Designing a minibinder for a DUF4268 protein

The starting design is an 82-residue helical minibinder that lays its first two helices against a DUF4268 domain-containing protein from Flavobacteriales, with a third helix touching the edge of the site. Every structure and outcome here is computed, and no affinity has been measured.

Target sequence: MERISNDIQVLMNAVELKVENFELKSGEKIIAYLSEFPTISGFPYKIILVEASDGNIHSKFRQWDTSYNISQWTHGIYNLDRLKIIIDEKILSIADQTILKNELSKLTQIKLPESIRDEKAMILDGSKWKFGISLANKNVDYVWTASTEKINLFVPIIELIRKQYLDRI

Starting binder: SKRTINLIIEIIEDLIEMIKSGEPKSEIRNVIYFLYQVFRDSGYDDPKNALKKYVKYLDEDEEKFIRFLEDLLEYFKKLRAS

Backbone model:
Amino acid sequence: MERISNDIQVLMNAVELKVENFELKSGEKIIAYLSEFPTISGFPYKIILVEASDGNIHSKFRQWDTSYNISQWTHGIYNLDRLKIIIDEKILSIADQTILKNELSKLTQIKLPESIRDEKAMILDGSKWKFGISLANKNVDYVWTASTEKINLFVPIIELIRKQYLDRI
Amino acid sequence: SKRTINLIIEIIEDLIEMIKSGEPKSEIRNVIYFLYQVFRDSGYDDPKNALKKYVKYLDEDEEKFIRFLEDLLEYFKKLRAS
Repeated sequence: MERISNDIQVLMNAVELKVENFELKSGEKIIAYLSEFPTISGFPYKIILVEASDGNIHSKFRQWDTSYNISQWTHGIYNLDRLKIIIDEKILSIADQTILKNELSKLTQIKLPESIRDEKAMILDGSKWKFGISLANKNVDYVWTASTEKINLFVPIIELIRKQYLDRI
Repeated sequence: SKRTINLIIEIIEDLIEMIKSGEPKSEIRNVIYFLYQVFRDSGYDDPKNALKKYVKYLDEDEEKFIRFLEDLLEYFKKLRAS
């Protein structure tokens, strides 16, 4: 018989896979992403921004429904196929699309950090953050757990992404 | 419920064993995170707050954290018996 902790590992490892399993339509290109994976509490999520073939920018959202999934588990329902992922998609407003394009343009004109990796062992309340952008000449991907001024260049874009789903996060 | 209490007891027993056998800290933390979520969603606020207060000892003083987990285990065993 498997230990209950092994079942927990299977479940917790599936969170990232389920949250990151975005369906892209033909011609969609990911231009930015943000994820927050809480350590002790919260609802892991990922948001991507995609440019559709018509030139509009969509935000897509996937979130682990922690409360629902824990409730099912404690009531004896261990079926991984029945796990709930909250899914949403919006077209960014024209104003937000304009802001995004302007901020991305500014970033192409400056030297960006090659990496940001301010990680600590996450024993206390907090989150693992991941952020990335696709620029004309390179992609950058950043990971952090502690608040850091190194991400300040990206705050306008990060906040624009988070803005789309503030009622859920 | 008695089912939830039994699950909590199993989780705590496994967690103590994981720590004593030196399993990877990332796997131990996953179980702690899950246990915290169970406490929160099942309304066990005092155990939840205590777990949050003591989790730092996983890295700072493992014997102290194990003693905390053993106390928590006894708390839930008594709760089950009542």

Each candidate mutates the running best. Mutated residues are the binder's, and the partners they touch are the target's.

Q: Glu10 touches the target's Ile4, Val31 meets Ser5 and Ile8, and Phe34 sits among Ile8, Leu11, Ile70 and Trp73. Could Glu10 to Leu, Val31 to Ile and Phe34 to Glu boost affinity?

A: No, predicted binding drops sharply, and the binder cannot be placed reliably. Burying a charge in that greasy pocket is a plausible cause.

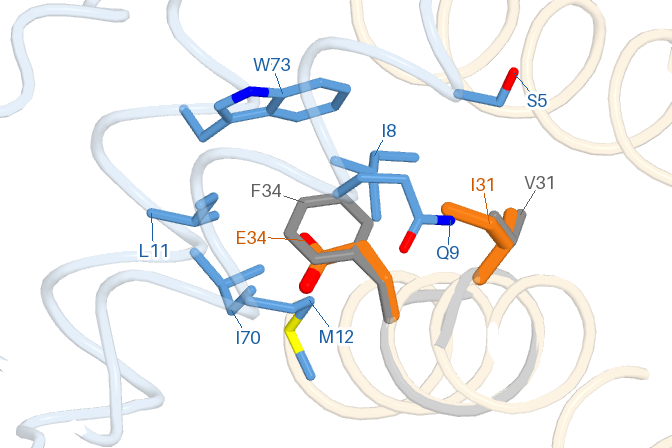
Phe34 to Glu and Val31 to Ile, overlaid on the earlier pose near Ile8 and Trp73, with old side chains gray, new ones orange and target residues blue. Dashes in these pictures mark polar contacts in a single prediction; the text follows the consensus of the predictions, so the two can differ.

Q: Leu7 rests on the target's Ile4, Trp73 and Thr74, Glu23 pairs with Arg3, and Val55 touches Leu124. Do Leu7 to Phe, Glu23 to Phe and Val55 to Thr tighten binding?

A: No, the modelled hold is looser. Phe7 and Thr55 keep the same partners, but Phe23 cannot form the salt bridge, which may explain the loss.

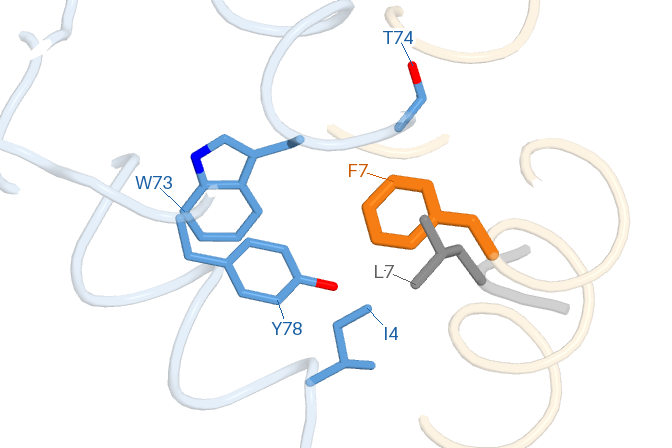
Leu7 to Phe beside the target's Ile4, Trp73 and Thr74.

Q: Glu27 lies against the target's Gln9, Arg29 against Met122 and Val55 against Leu124. Are Glu27 to Leu, Arg29 to Phe and Val55 to Ala bad news?

A: No, the prediction is very good news, and this becomes the running best. Leu27 keeps a backbone hydrogen bond to Gln9, Ala55 still touches Leu124, and Phe29 covers both Met122 and Leu124. A ring probably suits that nonpolar patch better than a charge, though the three mutations share the credit.

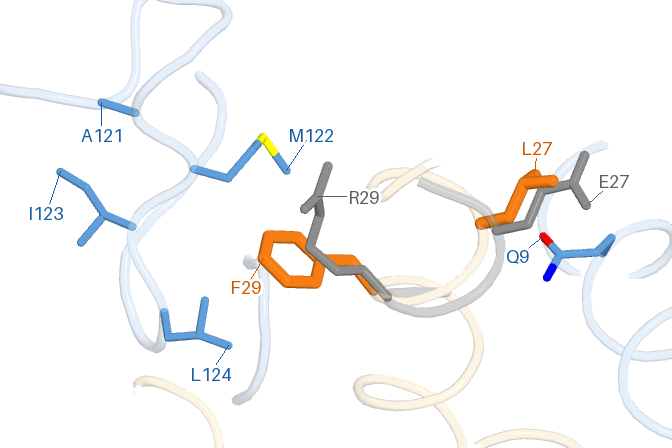
Arg29 to Phe and Glu27 to Leu with the target's Gln9, Met122 and Leu124.

Q: Phe29 covers the target's Met122 and Leu124, Tyr33 nestles against Met12, Trp64 and the Ile40 loop, and Val38 touches Thr74. Could Phe29 to Tyr, Tyr33 to Phe and Val38 to His strengthen binding?

A: No, it likely weakens greatly, with no dependable placement. Phe33 lacks the hydroxyl that presumably bonded to the target's Gly42 backbone, which may contribute.

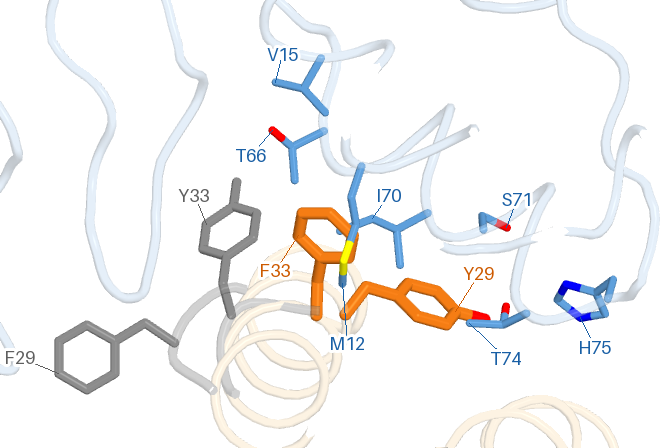
Tyr33 to Phe and Phe29 to Tyr, drawn with the target's Met12, Thr66 and Ile70.

Q: Phe29, Tyr33 and Phe34 cover the target's Met122, Ile40 loop and Ile8 pocket, respectively. Do Phe29 to Leu, Tyr33 to Phe and Phe34 to His give a tighter grip?

A: No, the expected grip is far looser, and the docking is uncertain. Losing that hydroxyl and putting a polar ring in the pocket are both suspects.

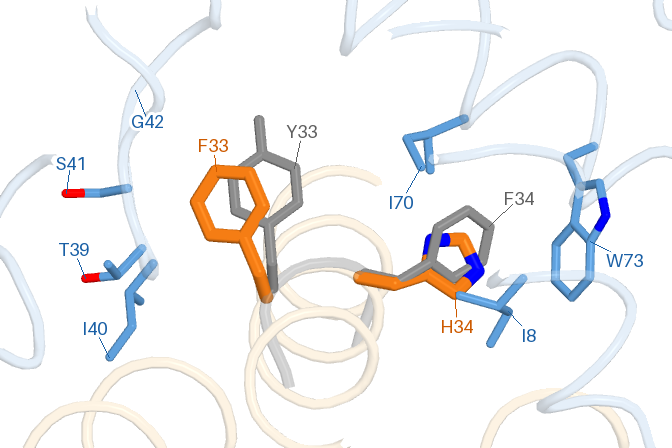
Tyr33 to Phe and Phe34 to His, overlaid on the earlier pose near the target's Ile40 and Trp73.

Q: Leu7 leans on the target's Trp73 and Thr74, Leu27 on Gln9 and Ala55 on Leu124. Do Leu7 to Arg, Leu27 to Phe and Ala55 to Leu spell trouble?

A: Yes, serious trouble is predicted. All three keep their partners, but the binder's Arg3 loses hydrogen bonds to Thr74 and Tyr78. A charge beside Trp73 may be unwelcome.

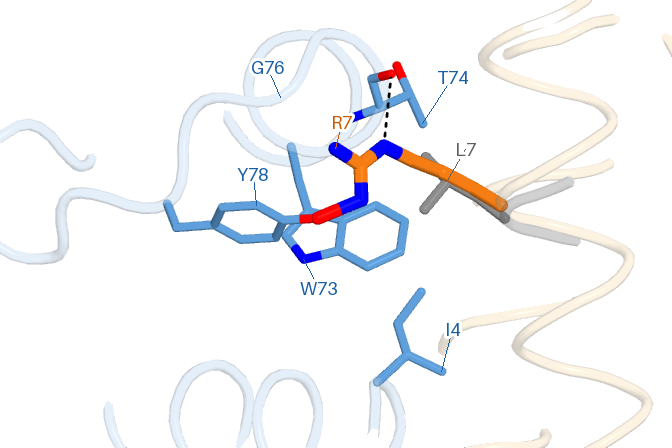
Leu7 to Arg beside the target's Trp73 and Thr74.

Q: Glu23 pairs with the target's Arg3, Leu27 meets Gln9, and Tyr33 bonds to Gly42. Could Glu23 to Asp, Leu27 to Tyr and Tyr33 to Lys improve affinity?

A: No, it likely falls steeply. Tyr27 retains Gln9, but the shorter Asp23 hardly reaches Arg3. Lys33 bonds to the Pro38 backbone instead and leaves Pro44 and Trp64, suggesting that a slim chain cannot replace the ring.

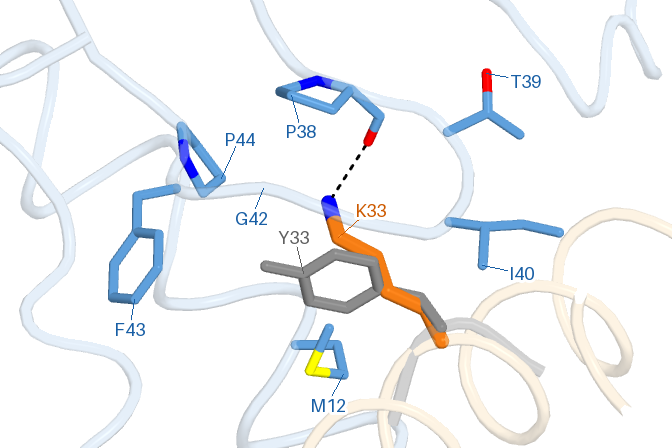
Tyr33 to Lys with the target's Met12, Pro38 and Ile40.

Q: Asp14 hydrogen-bonds to the target's Ser5 and the backbone of Ile4 and Ser5, Leu27 meets Gln9, and Tyr33 holds the Ile40 loop. Do Asp14 to Asn, Leu27 to Met and Tyr33 to Lys bind more tightly?

A: No, much less tightly in the model. Met27 keeps Gln9, but Asn14 gives up both backbone bonds and Lys33 makes no hydrogen bond. Aspartate's charge probably suits the exposed backbone NH groups where the target's helix begins.

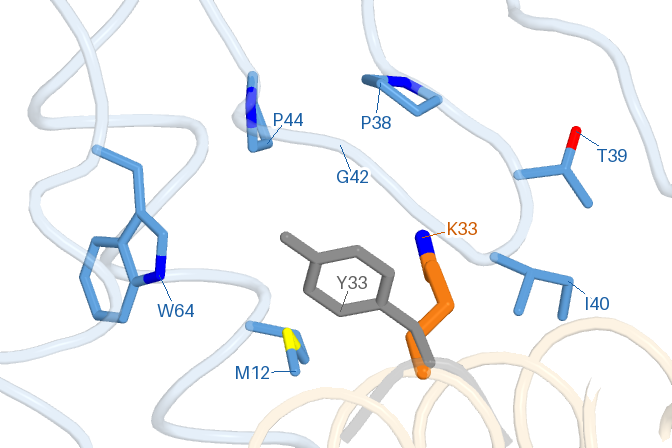
Tyr33 to Lys with the target's Thr39, Ile40 and Gly42.

Q: Glu10 touches the target's Ile4, Glu23 pairs with Arg3, and Phe34 fills the Ile8 pocket. Are Glu10 to Arg, Glu23 to Tyr and Phe34 to Ile harmful?

A: Yes, the computed harm is large, and no trustworthy arrangement emerges. The salt bridge cannot form, and branched isoleucine may fit the pocket poorly despite being nonpolar.

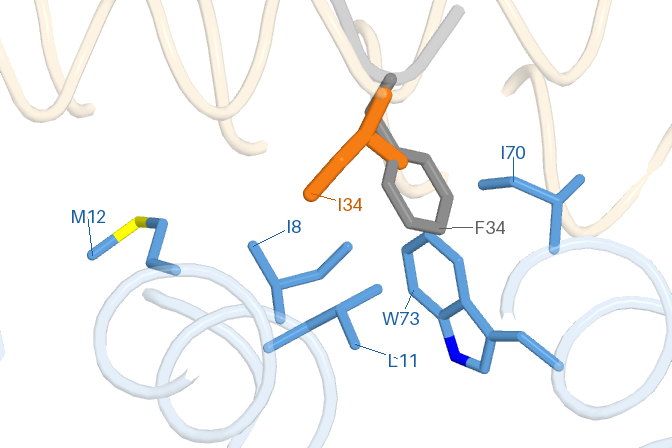
Phe34 to Ile among the target's Ile8, Leu11, Ile70 and Trp73.

Q: Ile11 touches the target's Ile4, Ile8 and Trp73, Asp41 lies on Ile70, and Lys52 forms a salt bridge with Asp125. Could Ile11 to Val, Asp41 to Val and Lys52 to Tyr boost binding?

A: Yes, it likely rises, and this is the new running best. Val11 lets go of Trp73, Val41 touches Ser67 and Ile70, and Tyr52 hydrogen-bonds to Asp125 while reaching Ile40. Better nonpolar cover of Ile40 and Ile70 may be the reason.

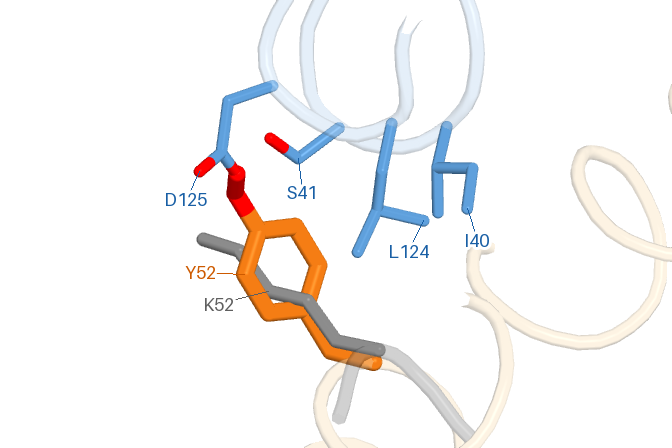
Lys52 to Tyr with the target's Ile40 and Asp125.

Q: Glu10 touches the target's Ile4, Asp14 bonds to Arg3, Ile4 and Ser5, and Leu27 meets Gln9. Do Glu10 to Ala, Asp14 to Asn and Leu27 to Ile tighten the complex?

A: No, it is predicted to loosen. Ile27 retains Gln9 and Ala10 only grazes Ile4. Asn14 loses the Arg3 salt bridge and the Ile4 backbone bond, again suggesting that the charge matters.

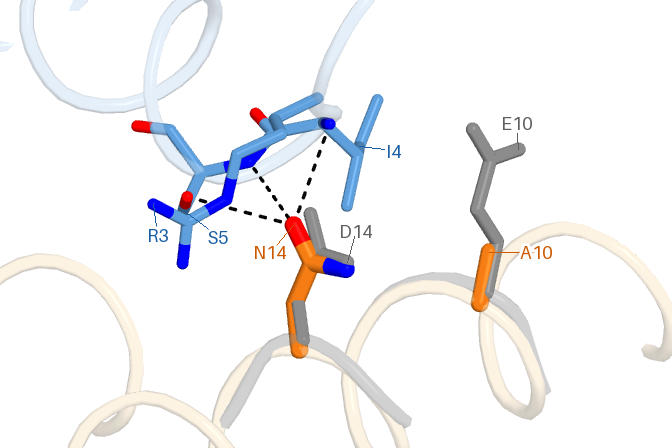
Asp14 to Asn and Glu10 to Ala near the target's Arg3, Ile4 and Ser5.

Q: Glu10 touches the target's Ile4, Val31 meets Ser5 and Ile8, and Arg40 lies on Phe43 and bonds to Ser67. Are Glu10 to Ile, Val31 to Phe and Arg40 to Tyr bad news?

A: Yes, very bad news, as modelled. Ile10 keeps Ile4, but Tyr40 loses Phe43 and the hydrogen bond. Phe31 adds Gln9 while the binder's Val11 leaves Ile4 and Ile8, so the ring may wedge the helices apart.

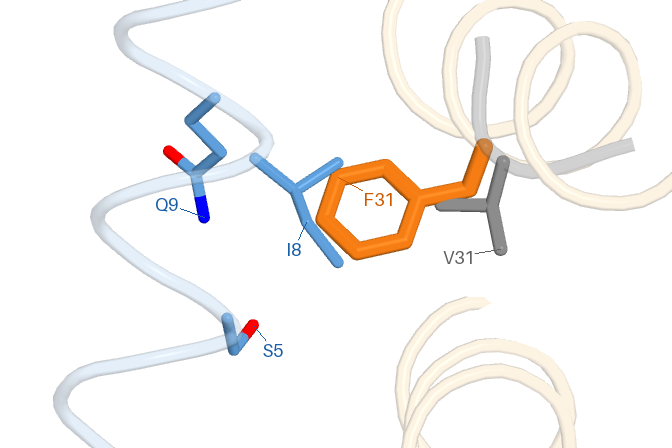
Val31 to Phe with the target's Ser5, Ile8 and Gln9.

Q: The binder's Arg3 touches the target's His75 and Gly76, Glu10 touches Ile4, and Phe29 spans Thr39, Ile40 and Met122. Could Arg3 to Tyr, Glu10 to Asp and Phe29 to His raise affinity?

A: No, it likely stays level, so the running best stands. Tyr3 gains a hydrogen bond to Tyr78, Asp10 draws back from Ile4, and His29 shifts to Met122 and Leu124. Gains and losses may cancel.

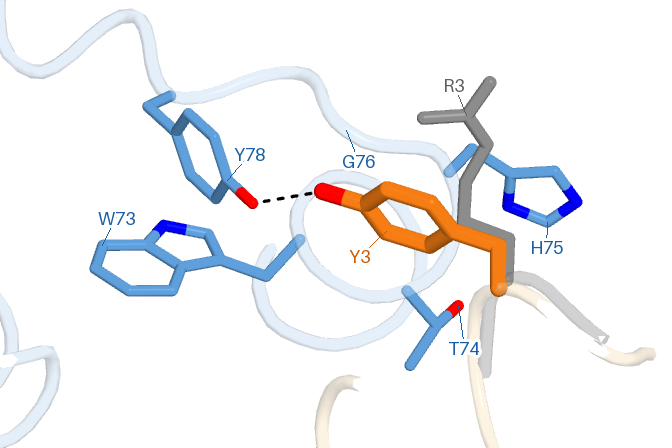
Arg3 to Tyr near the target's His75 and Tyr78.

Q: Leu27 meets the target's Gln9, Ala55 skims Ile40 and Leu124, and Asp59 brushes Met122. Do Leu27 to Met, Ala55 to Val and Asp59 to Ala bind more tightly?

A: No, just about as tightly by prediction, and they are not kept. Met27 retains Gln9, Val55 settles against Ile40 and Leu124, and Ala59 has no lasting contact. These edge positions seem tolerant.

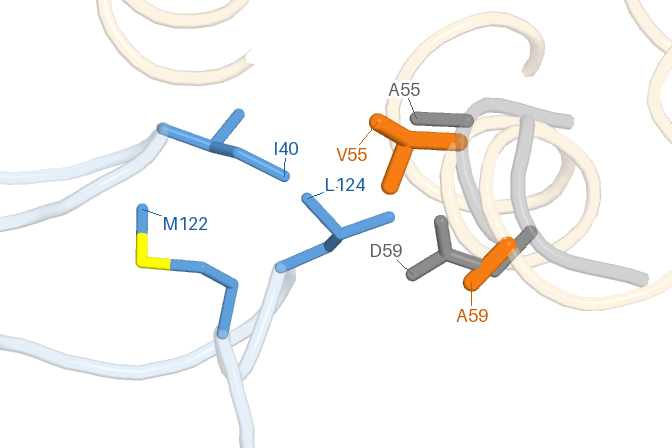
Ala55 to Val and Asp59 to Ala with the target's Ile40, Met122 and Leu124.

Q: Glu10 touches the target's Ile4, Leu27 meets Gln9, and Tyr36 rests on Ile40 and Ser41. Are Glu10 to Tyr, Leu27 to His and Tyr36 to Arg a setback?

A: No, the expected effect is neutral, and the running best stays. Tyr10 makes little contact and His27 retains Gln9. Arg36 hydrogen-bonds to Ile40 and Ser41, perhaps offsetting the bonds lost by the binder's Tyr33 and Gln37.

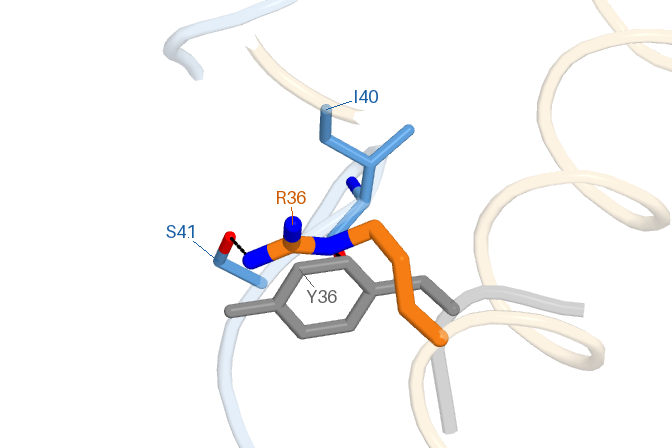
Tyr36 to Arg beside the target's Ile40 and Ser41.

Q: Glu17 grazes the target's Arg3, Phe29 spans Thr39, Ile40 and Met122, and Phe34 fills the Ile8 pocket. Could Glu17 to Tyr, Phe29 to Leu and Phe34 to Gly strengthen binding?

A: No, it likely weakens. Tyr17 leans on Arg3, but Leu29 loses Ile40 and Gly34 all but empties the pocket, a probable cost. The contacts do not explain why this loss is milder than with other replacements of Phe34.

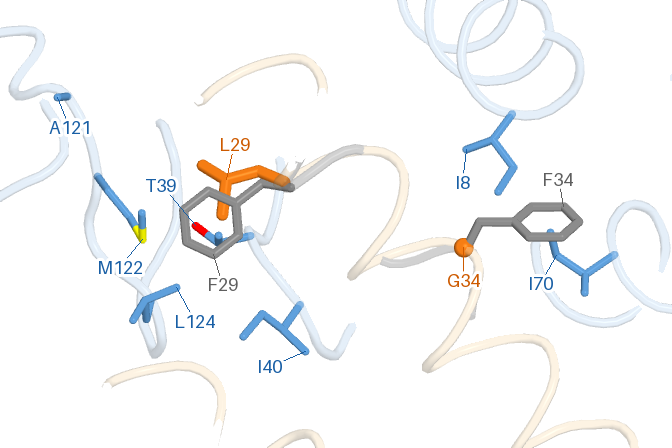
Phe29 to Leu and Phe34 to Gly with the target's Ile8, Ile40 and Met122.

Q: Gln37 bonds to the backbone of the target's Ile40 and Gly42, while Ser42 skims Thr74 and Asp59 skims Met122. Do Gln37 to Arg, Ser42 to Gln and Asp59 to Asn tighten the grip?

A: No, the predicted grip is much looser. Arg37 keeps those bonds, Gln42 adds one to Thr74, and Asn59 stays distant. However, the binder's Tyr33 and Arg40 lose bonds to Thr66 and Ser67, so the longer arginine may crowd its neighbors.

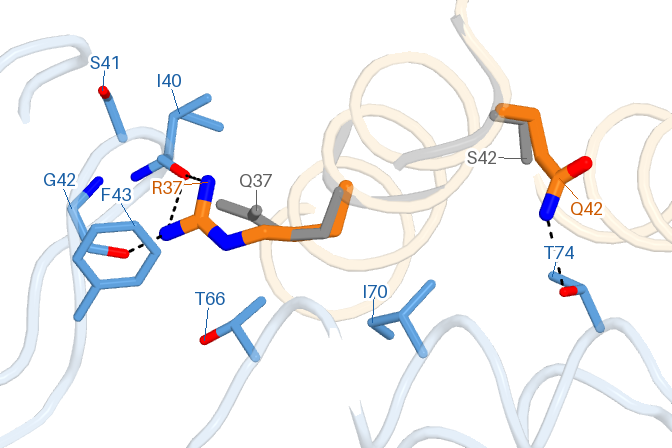
Gln37 to Arg and Ser42 to Gln near the target's Ile40, Thr66 and Thr74.

The best design overall carries Ile11 to Val, Glu27 to Leu, Arg29 to Phe, Asp41 to Val, Lys52 to Tyr and Val55 to Ala. It is predicted to bind far better than the start, with a confidently modelled interface.

Final binder: SKRTINLIIEVIEDLIEMIKSGEPKSLIFNVIYFLYQVFRVSGYDDPKNALYKYAKYLDEDEEKFIRFLEDLLEYFKKLRAS

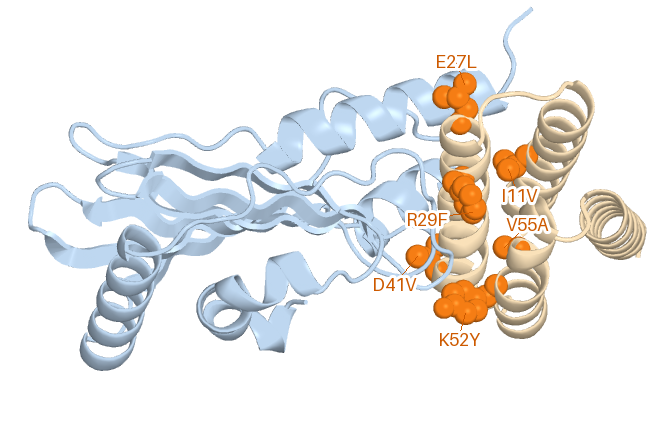
The final complex, with the target pale blue, the binder pale orange and changed side chains as orange spheres.

Since mutations came in groups, lessons about single positions are inferences. The predictions favor a binder with Phe34 in the target's pocket of Ile8, Leu11, Ile70 and Trp73, Tyr33 and Gln37 bonding to the Ile40 loop, Asp14 capping the helix at Ile4 and Ser5, and Arg40 reaching Ser67. Around that core they favor a ring at position 29 over Met122, a small nonpolar residue at 41 against Ile70, and tyrosine at 52 between Ile40 and Asp125. Binder positions 3, 10, 27, 36 and 55 allow some variety. The predictions disfavor replacing Tyr33 or Phe34, removing the charge at 14, adding one at 7, and putting bulkier side chains at 31 or 37.